Interviewer: What surface does the binder cover on this target?

Designer: A mostly helical face of a four helix bundle protein from Cytophagales. It combines a hydrophobic patch with acidic, basic and polar side chains. The binder is a nanobody, which meets this face with its CDR loops and part of its framework.

Interviewer: The target sequence is: MKLRHNFKNLMVWNKAVDMAVKVYQITSKFPNEEKFGMTSQMRRSSVSIPSNIAEGTARNSSKAFTNSLDISLGESFELETQTIIARRVGLLTQDDFESINHDIDEIQKMIIGFKSTVEQNPY

The starting nanobody is: EVQLVESGGRLVRTGGSLRLSCAASGFISNVGIVGWFRQAPGKEREVVAAIKTGSDYSWHADFVKGRFTISRDNAKNTVYLQMNSLKPEDTAVYYCAAFARRSRRTFGSYWGQGTQVTVSS

A model of the two together, with the target as the first chain:
């Protein structure tokens, strides 16, 4: 099946993948007792963001695609909440918190812009 | 449900200034992002600026940086777009949009009807 969008060419997908890699790198520094706690939770949320963008590109309609983007946006707010909690309990340094939070903000804005583009080109 | 009303669009001369307002009503606590979009005739709608509720963090498209500023007044539940140094290519219908949690896992978008900005040479 030929995709309407090649998701590997999407800037938002690439930035979300890069952020997920960063989350893996940063959470590798978390204590072992977080392995099945915050480490697992943040990694799951970070992977879900680009995964839902990519899955949306295979959908049969623009409405189905925008629903996948809405799910991705929701996962970005979940990661943001986890990042704030991780900072406040001392799992993240201030520098790591600021780096992840900046990426989240950029990706959220890119998702809403991309959603608008998809809505304007219905199929 | 969130309802949005834009205002402030009008005819202005090149180099002029204009402030757009987006007043929000309804269940505003679920809103995560408010953005300004514009659509010129024959073109795709594009994001101009966005602001995240709960912080002062904002974002502006490269084509408006240094000229447009998004801001908000939480007491009035209003988001503004200050537009300076206007150019004819800024002529468009400007839309305000809110992105709010609709369910545990999804966001919905809510759009105003738009306000016309026309920049004459």

How should I read the comparisons?

Designer: Every structure and every shift in binding here is computed, and none is measured. Each mutant is compared with the template, meaning the best design so far. Residues are numbered sequentially along each chain, with no antibody numbering scheme.

Interviewer: What happens with F107->L, in the binder's CDR3?

Designer: It ranks far worse. In the template, F107 rests against L73, G74 and F77 of the target, and with leucine the prediction cannot place the binder reliably. Glycine leaves a hollow on a helix surface, so a flat aromatic ring may cover this spot better than a smaller, branched side chain does, at least in this template.

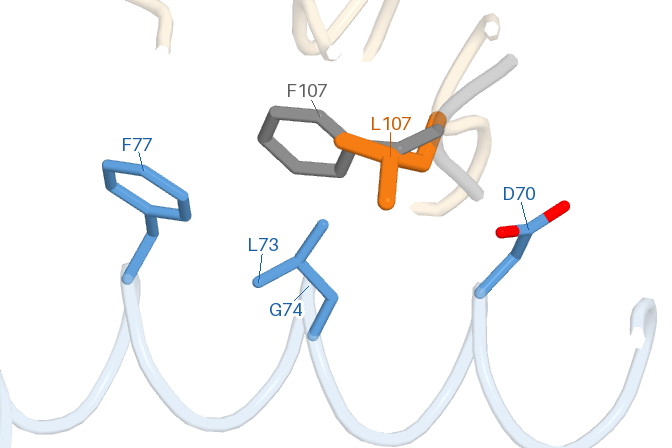
F107->L laid onto the template's pose, with the old side chain in gray, the new one in orange and target residues D70, L73, G74 and F77 in blue. Dashes in these pictures mark polar contacts in a single prediction; the discussion ignores those that don't recur across predictions.

Interviewer: And F99->D, in the same loop?

Designer: This mutant also ranks far worse. The binder's F99 makes a hydrophobic contact with target I112, while the aspartate version has no dependable bound structure. The change probably costs both by removing the ring and by putting a charge beside a nonpolar surface.

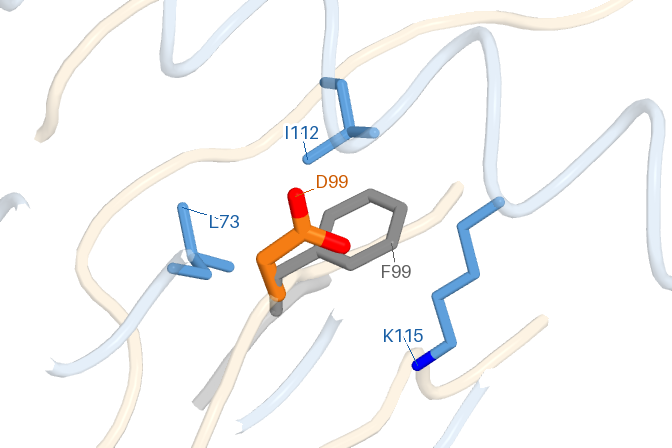
F99->D overlaid on the template's pose, with target residues L73, I112 and K115.

Interviewer: How does S58->T in CDR2 fare?

Designer: It ranks better and becomes the template. Neither serine nor threonine keeps a steady contact with the target. Elsewhere, binder R105 gains a salt bridge to target E78. The added methyl group might influence how the binder sits, but the contacts at position 58 do not explain the gain.

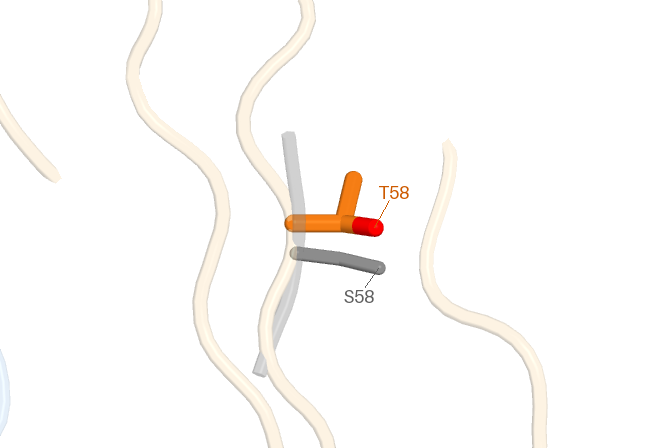
S58->T in close-up, with no target residue near enough to be drawn.

Interviewer: What about S109->F, in CDR3?

Designer: That one ranks worse. The binder's S109 hydrogen bonds to target K115 and E119, whereas phenylalanine leans on target L73 and K115, and the whole binder shifts. New packing appears between binder I33, W59 and F99 and target L73, I112 and D70, respectively. Meanwhile, framework residues F37 and R45 lose touch with target S116, and R45 loses its salt bridge to target E119. The extra packing apparently does not repay those losses.

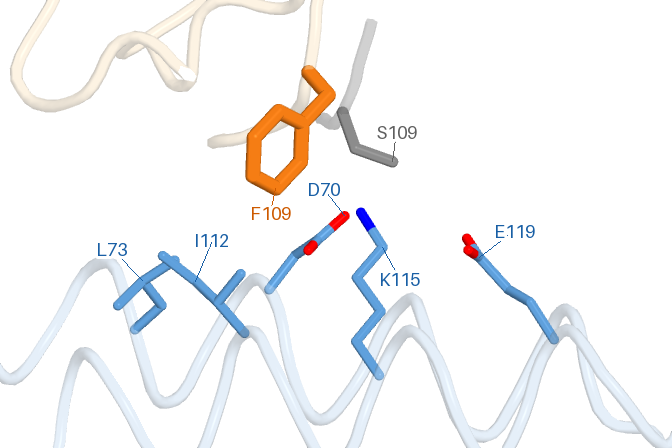
S109->F with target residues D70, L73, I112, K115 and E119.

Interviewer: Where does K52->F, in CDR2, rank?

Designer: Far worse than the template. The binder's K52 forms salt bridges with target E80 and D105 and a hydrogen bond with Q108. With phenylalanine, no convincing complex emerges. An uncharged ring can supply none of those interactions, which likely makes it a poor partner for this acidic spot.

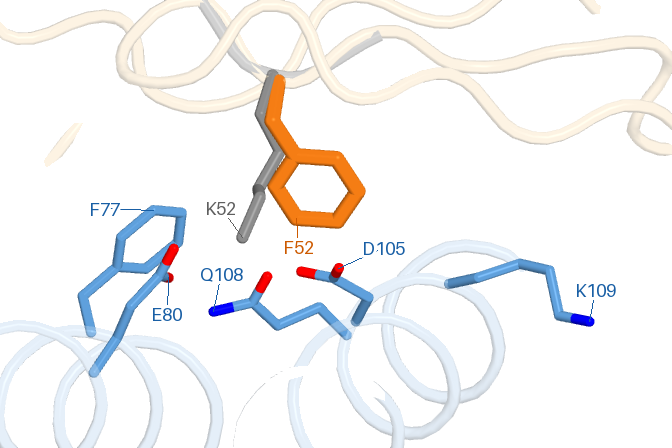
K52->F set on the template's pose, with target residues F77, E80, D105, Q108 and K109.

Interviewer: Take T106->L, in CDR3.

Designer: It ranks far worse. The binder's T106 only grazes target D70 and I71, yet leucine leaves the binder's placement uncertain. So light a contact hardly explains the drop. Threonine may support the loop's shape, or a larger nonpolar group may fit badly there.

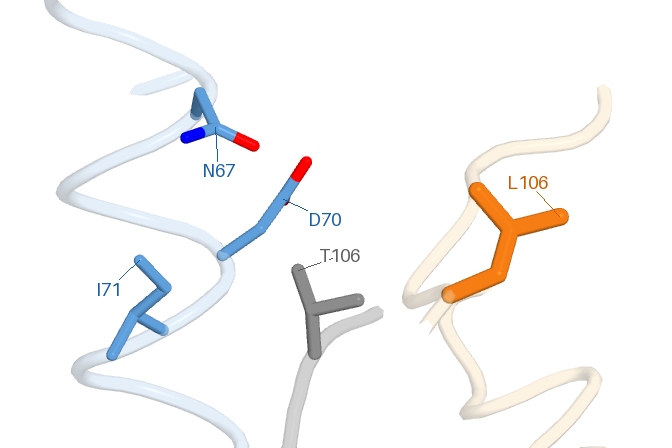
T106->L laid onto the template's pose, with target residues N67, D70 and I71.

Interviewer: What does R102->H do in that loop?

Designer: The mutant ranks far worse. The binder's R102 has no lasting contact with the target, but with histidine the prediction finds no trustworthy binding position. The contacts offer no explanation. One possibility is that a long, positive side chain is useful near target D70, and histidine is shorter and mostly neutral.

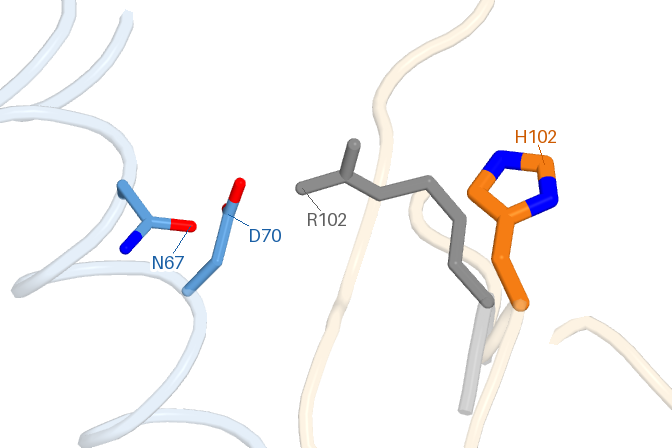
R102->H overlaid on the template's pose, with target residues N67 and D70.

Interviewer: And F107->K?

Designer: Far worse is where it ranks. The binder gives up the ring that covers target L73, G74 and F77, and no reliable arrangement takes its place. Lysine's flexible chain and charged tip are presumably ill suited to that nonpolar patch.

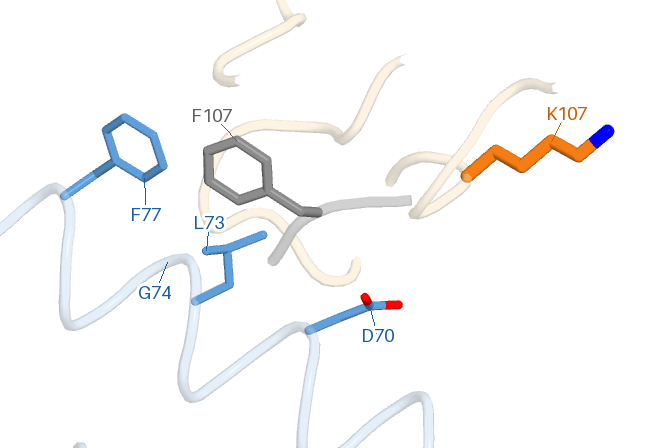
F107->K set on the template's pose, with target residues D70, L73, G74 and F77.

Interviewer: How about I33->V, in CDR1?

Designer: Valine ranks far worse. The binder's I33 sits against target F77 and I112, and the mutant cannot be docked with any certainty. Valine is also hydrophobic and branched but has one carbon fewer, which suggests that this contact needs the full reach of isoleucine.

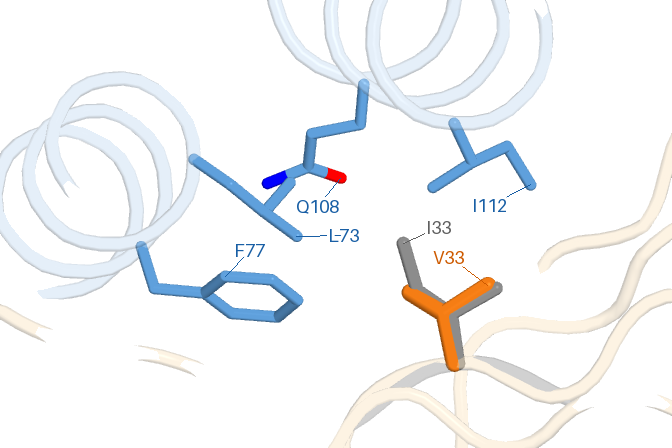
I33->V laid onto the template's pose, with target residues L73, F77, Q108 and I112.

Interviewer: What comes of K52->Y?

Designer: It ranks far worse, as phenylalanine does. Lysine's links to target E80, D105 and Q108 give way to a complex too uncertain to interpret. Tyrosine can hydrogen bond but carries no positive charge. Together, the mutants at this position suggest that the site needs the charge, has no room for a ring, or both.

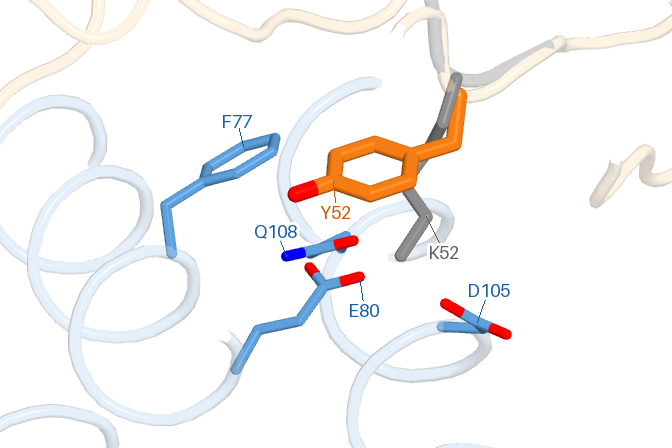
K52->Y overlaid on the template's pose, with target residues F77, E80, D105 and Q108.

Interviewer: And R102->K?

Designer: This change ranks better, so it joins T58 in the template. Like arginine, lysine makes no steady contact with the target, and the differences lie further along CDR3. The backbone of binder F107 gains a hydrogen bond to the backbone of target D70. Binder R105 loses its salt bridges to target E75 and E78, but also moves away from the like charge of target R44. With that mixed exchange, the cause is unclear. Set beside histidine, lysine may keep a useful charge while letting the loop settle differently.

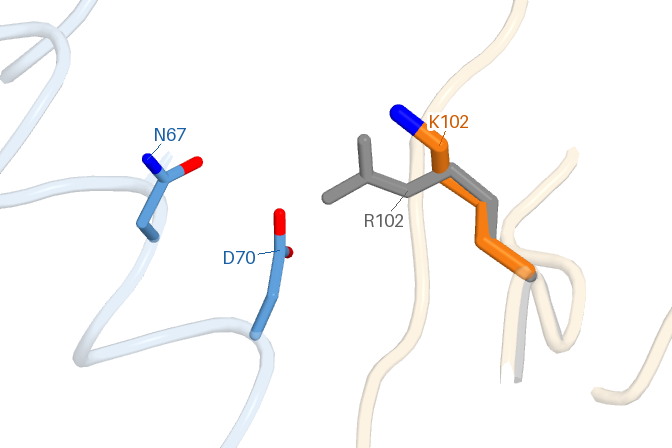
R102->K with target residues N67 and D70.

Interviewer: How does F107->R compare with that template?

Designer: It ranks far worse. Here binder F107 has both its packing against target L73, G74 and F77 and the backbone hydrogen bond to D70. Arginine yields no credible bound model. As with lysine, the likely trouble is a charged group on a hydrophobic surface.

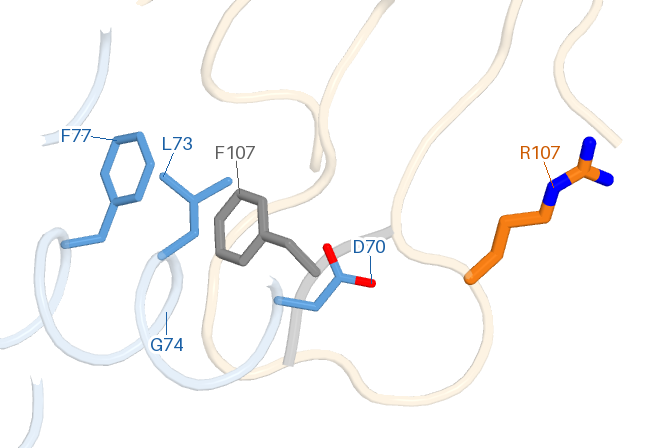
F107->R set on the template's pose, with target residues D70, L73, G74 and F77.

Interviewer: What about Y57->K, in CDR2?

Designer: The mutant ranks better, and the template now carries K57 along with T58 and K102. The binder's tyrosine lies against target D105, whereas lysine forms a salt bridge with it. An opposite charge is plausibly a better partner for that carboxylate than a ring is, and it adds to the pairing that binder K52 already makes there.

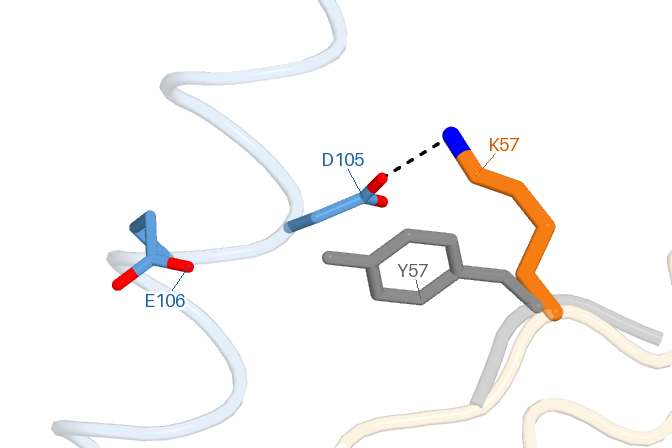
Y57->K with target residues D105 and E106.

Interviewer: Where does S109->I land?

Designer: It ranks far worse. Isoleucine touches target K115 but cannot make serine's side-chain hydrogen bonds to K115 and E119. Binder F99 does gain a contact with target L73. Both nonpolar replacements at binder position 109 add packing and still rank lower, so the small hydroxyl side chain seems the better match for these charged neighbours.

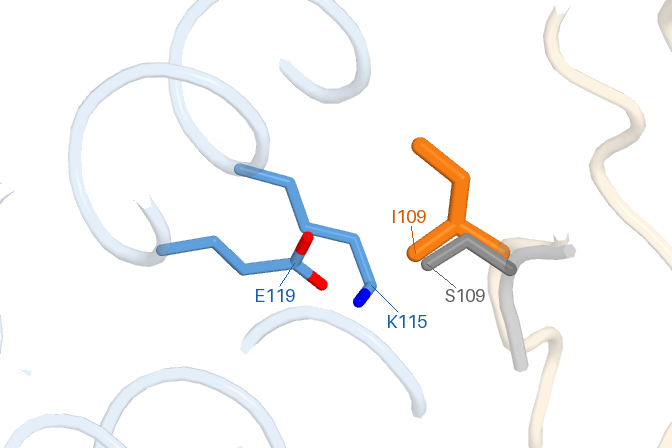
S109->I with target residues K115 and E119.

Interviewer: And F107->L, made on the current template?

Designer: It ranks about the same, and the template keeps phenylalanine. Leucine holds on to target L73 and F77 but loses the contact with G74, while its backbone hydrogen bonds to target K115 and to the backbone of D70. Elsewhere, binder W59 meets target D105, binder F99 meets target L73, and binder K102 forms a salt bridge with target D70. These additions may make up for the missing ring.

The same change ranks far worse in the starting design, so its effect depends on the surrounding sequence. The templates differ at positions 57, 58 and 102, and no mutant shows which of those accounts for the tolerance.

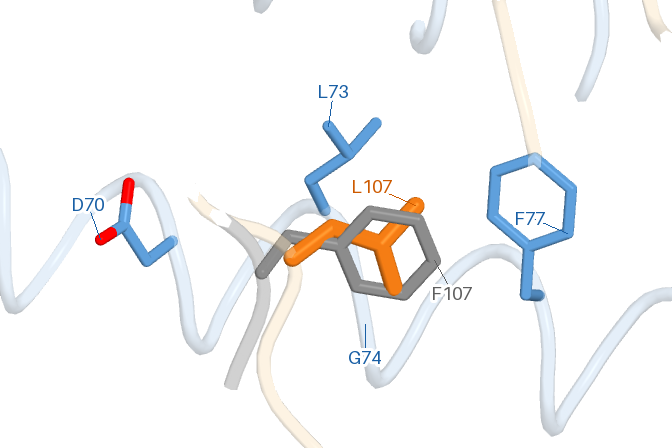
F107->L with target residues D70, L73, G74 and F77.

Interviewer: Which design ranks highest overall?

Designer: The one combining S58->T, R102->K and Y57->K. It ranks far better than the start, and its interface is predicted with confidence, although binder R105 again lies near the like charge of target R44.

Its sequence is: EVQLVESGGRLVRTGGSLRLSCAASGFISNVGIVGWFRQAPGKEREVVAAIKTGSDKTWHADFVKGRFTISRDNAKNTVYLQMNSLKPEDTAVYYCAAFARKSRRTFGSYWGQGTQVTVSS

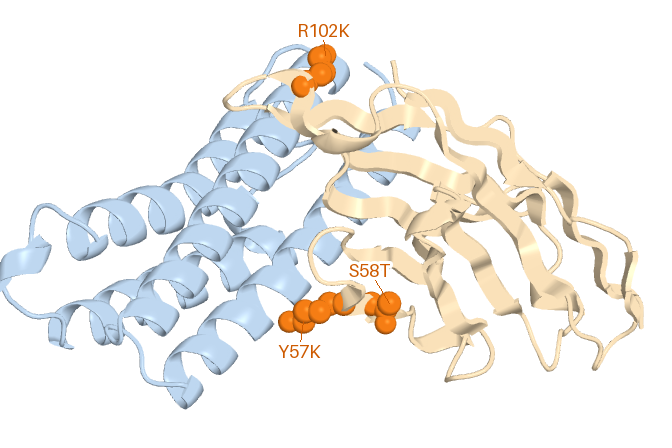
The whole final complex, with the target in pale blue, the binder in pale orange and the changed side chains K57, T58 and K102 as orange spheres.

Interviewer: So what does this target want from a binder?

Designer: The predictions favor hydrophobic cover for the target's nonpolar patch, with binder F107 over L73, G74 and F77, binder I33 reaching F77 and I112, and binder F99 on I112. Beside that patch they favor positive charge, with binder K52 pairing with target E80 and D105, and K57 also meeting D105. Binder position 109 does best with a small hydrogen-bonding serine facing target K115 and E119.

The modelled interface also includes binder W59 against target K109, and framework residues F37, Q39, E44 and R45 along the target stretch from I112 to N121, though no mutant tests them. Away from the steady contacts, the predictions prefer threonine at binder positions 58 and 106 and lysine at 102, for less certain reasons.

In the binder, they argue against aspartate at 99, positive charge at 107, aromatic rings at 52, shortening I33, histidine at 102, and larger nonpolar side chains at 106 or 109. Leucine can stand in at 107 in the best design, but brings no predicted gain in binding.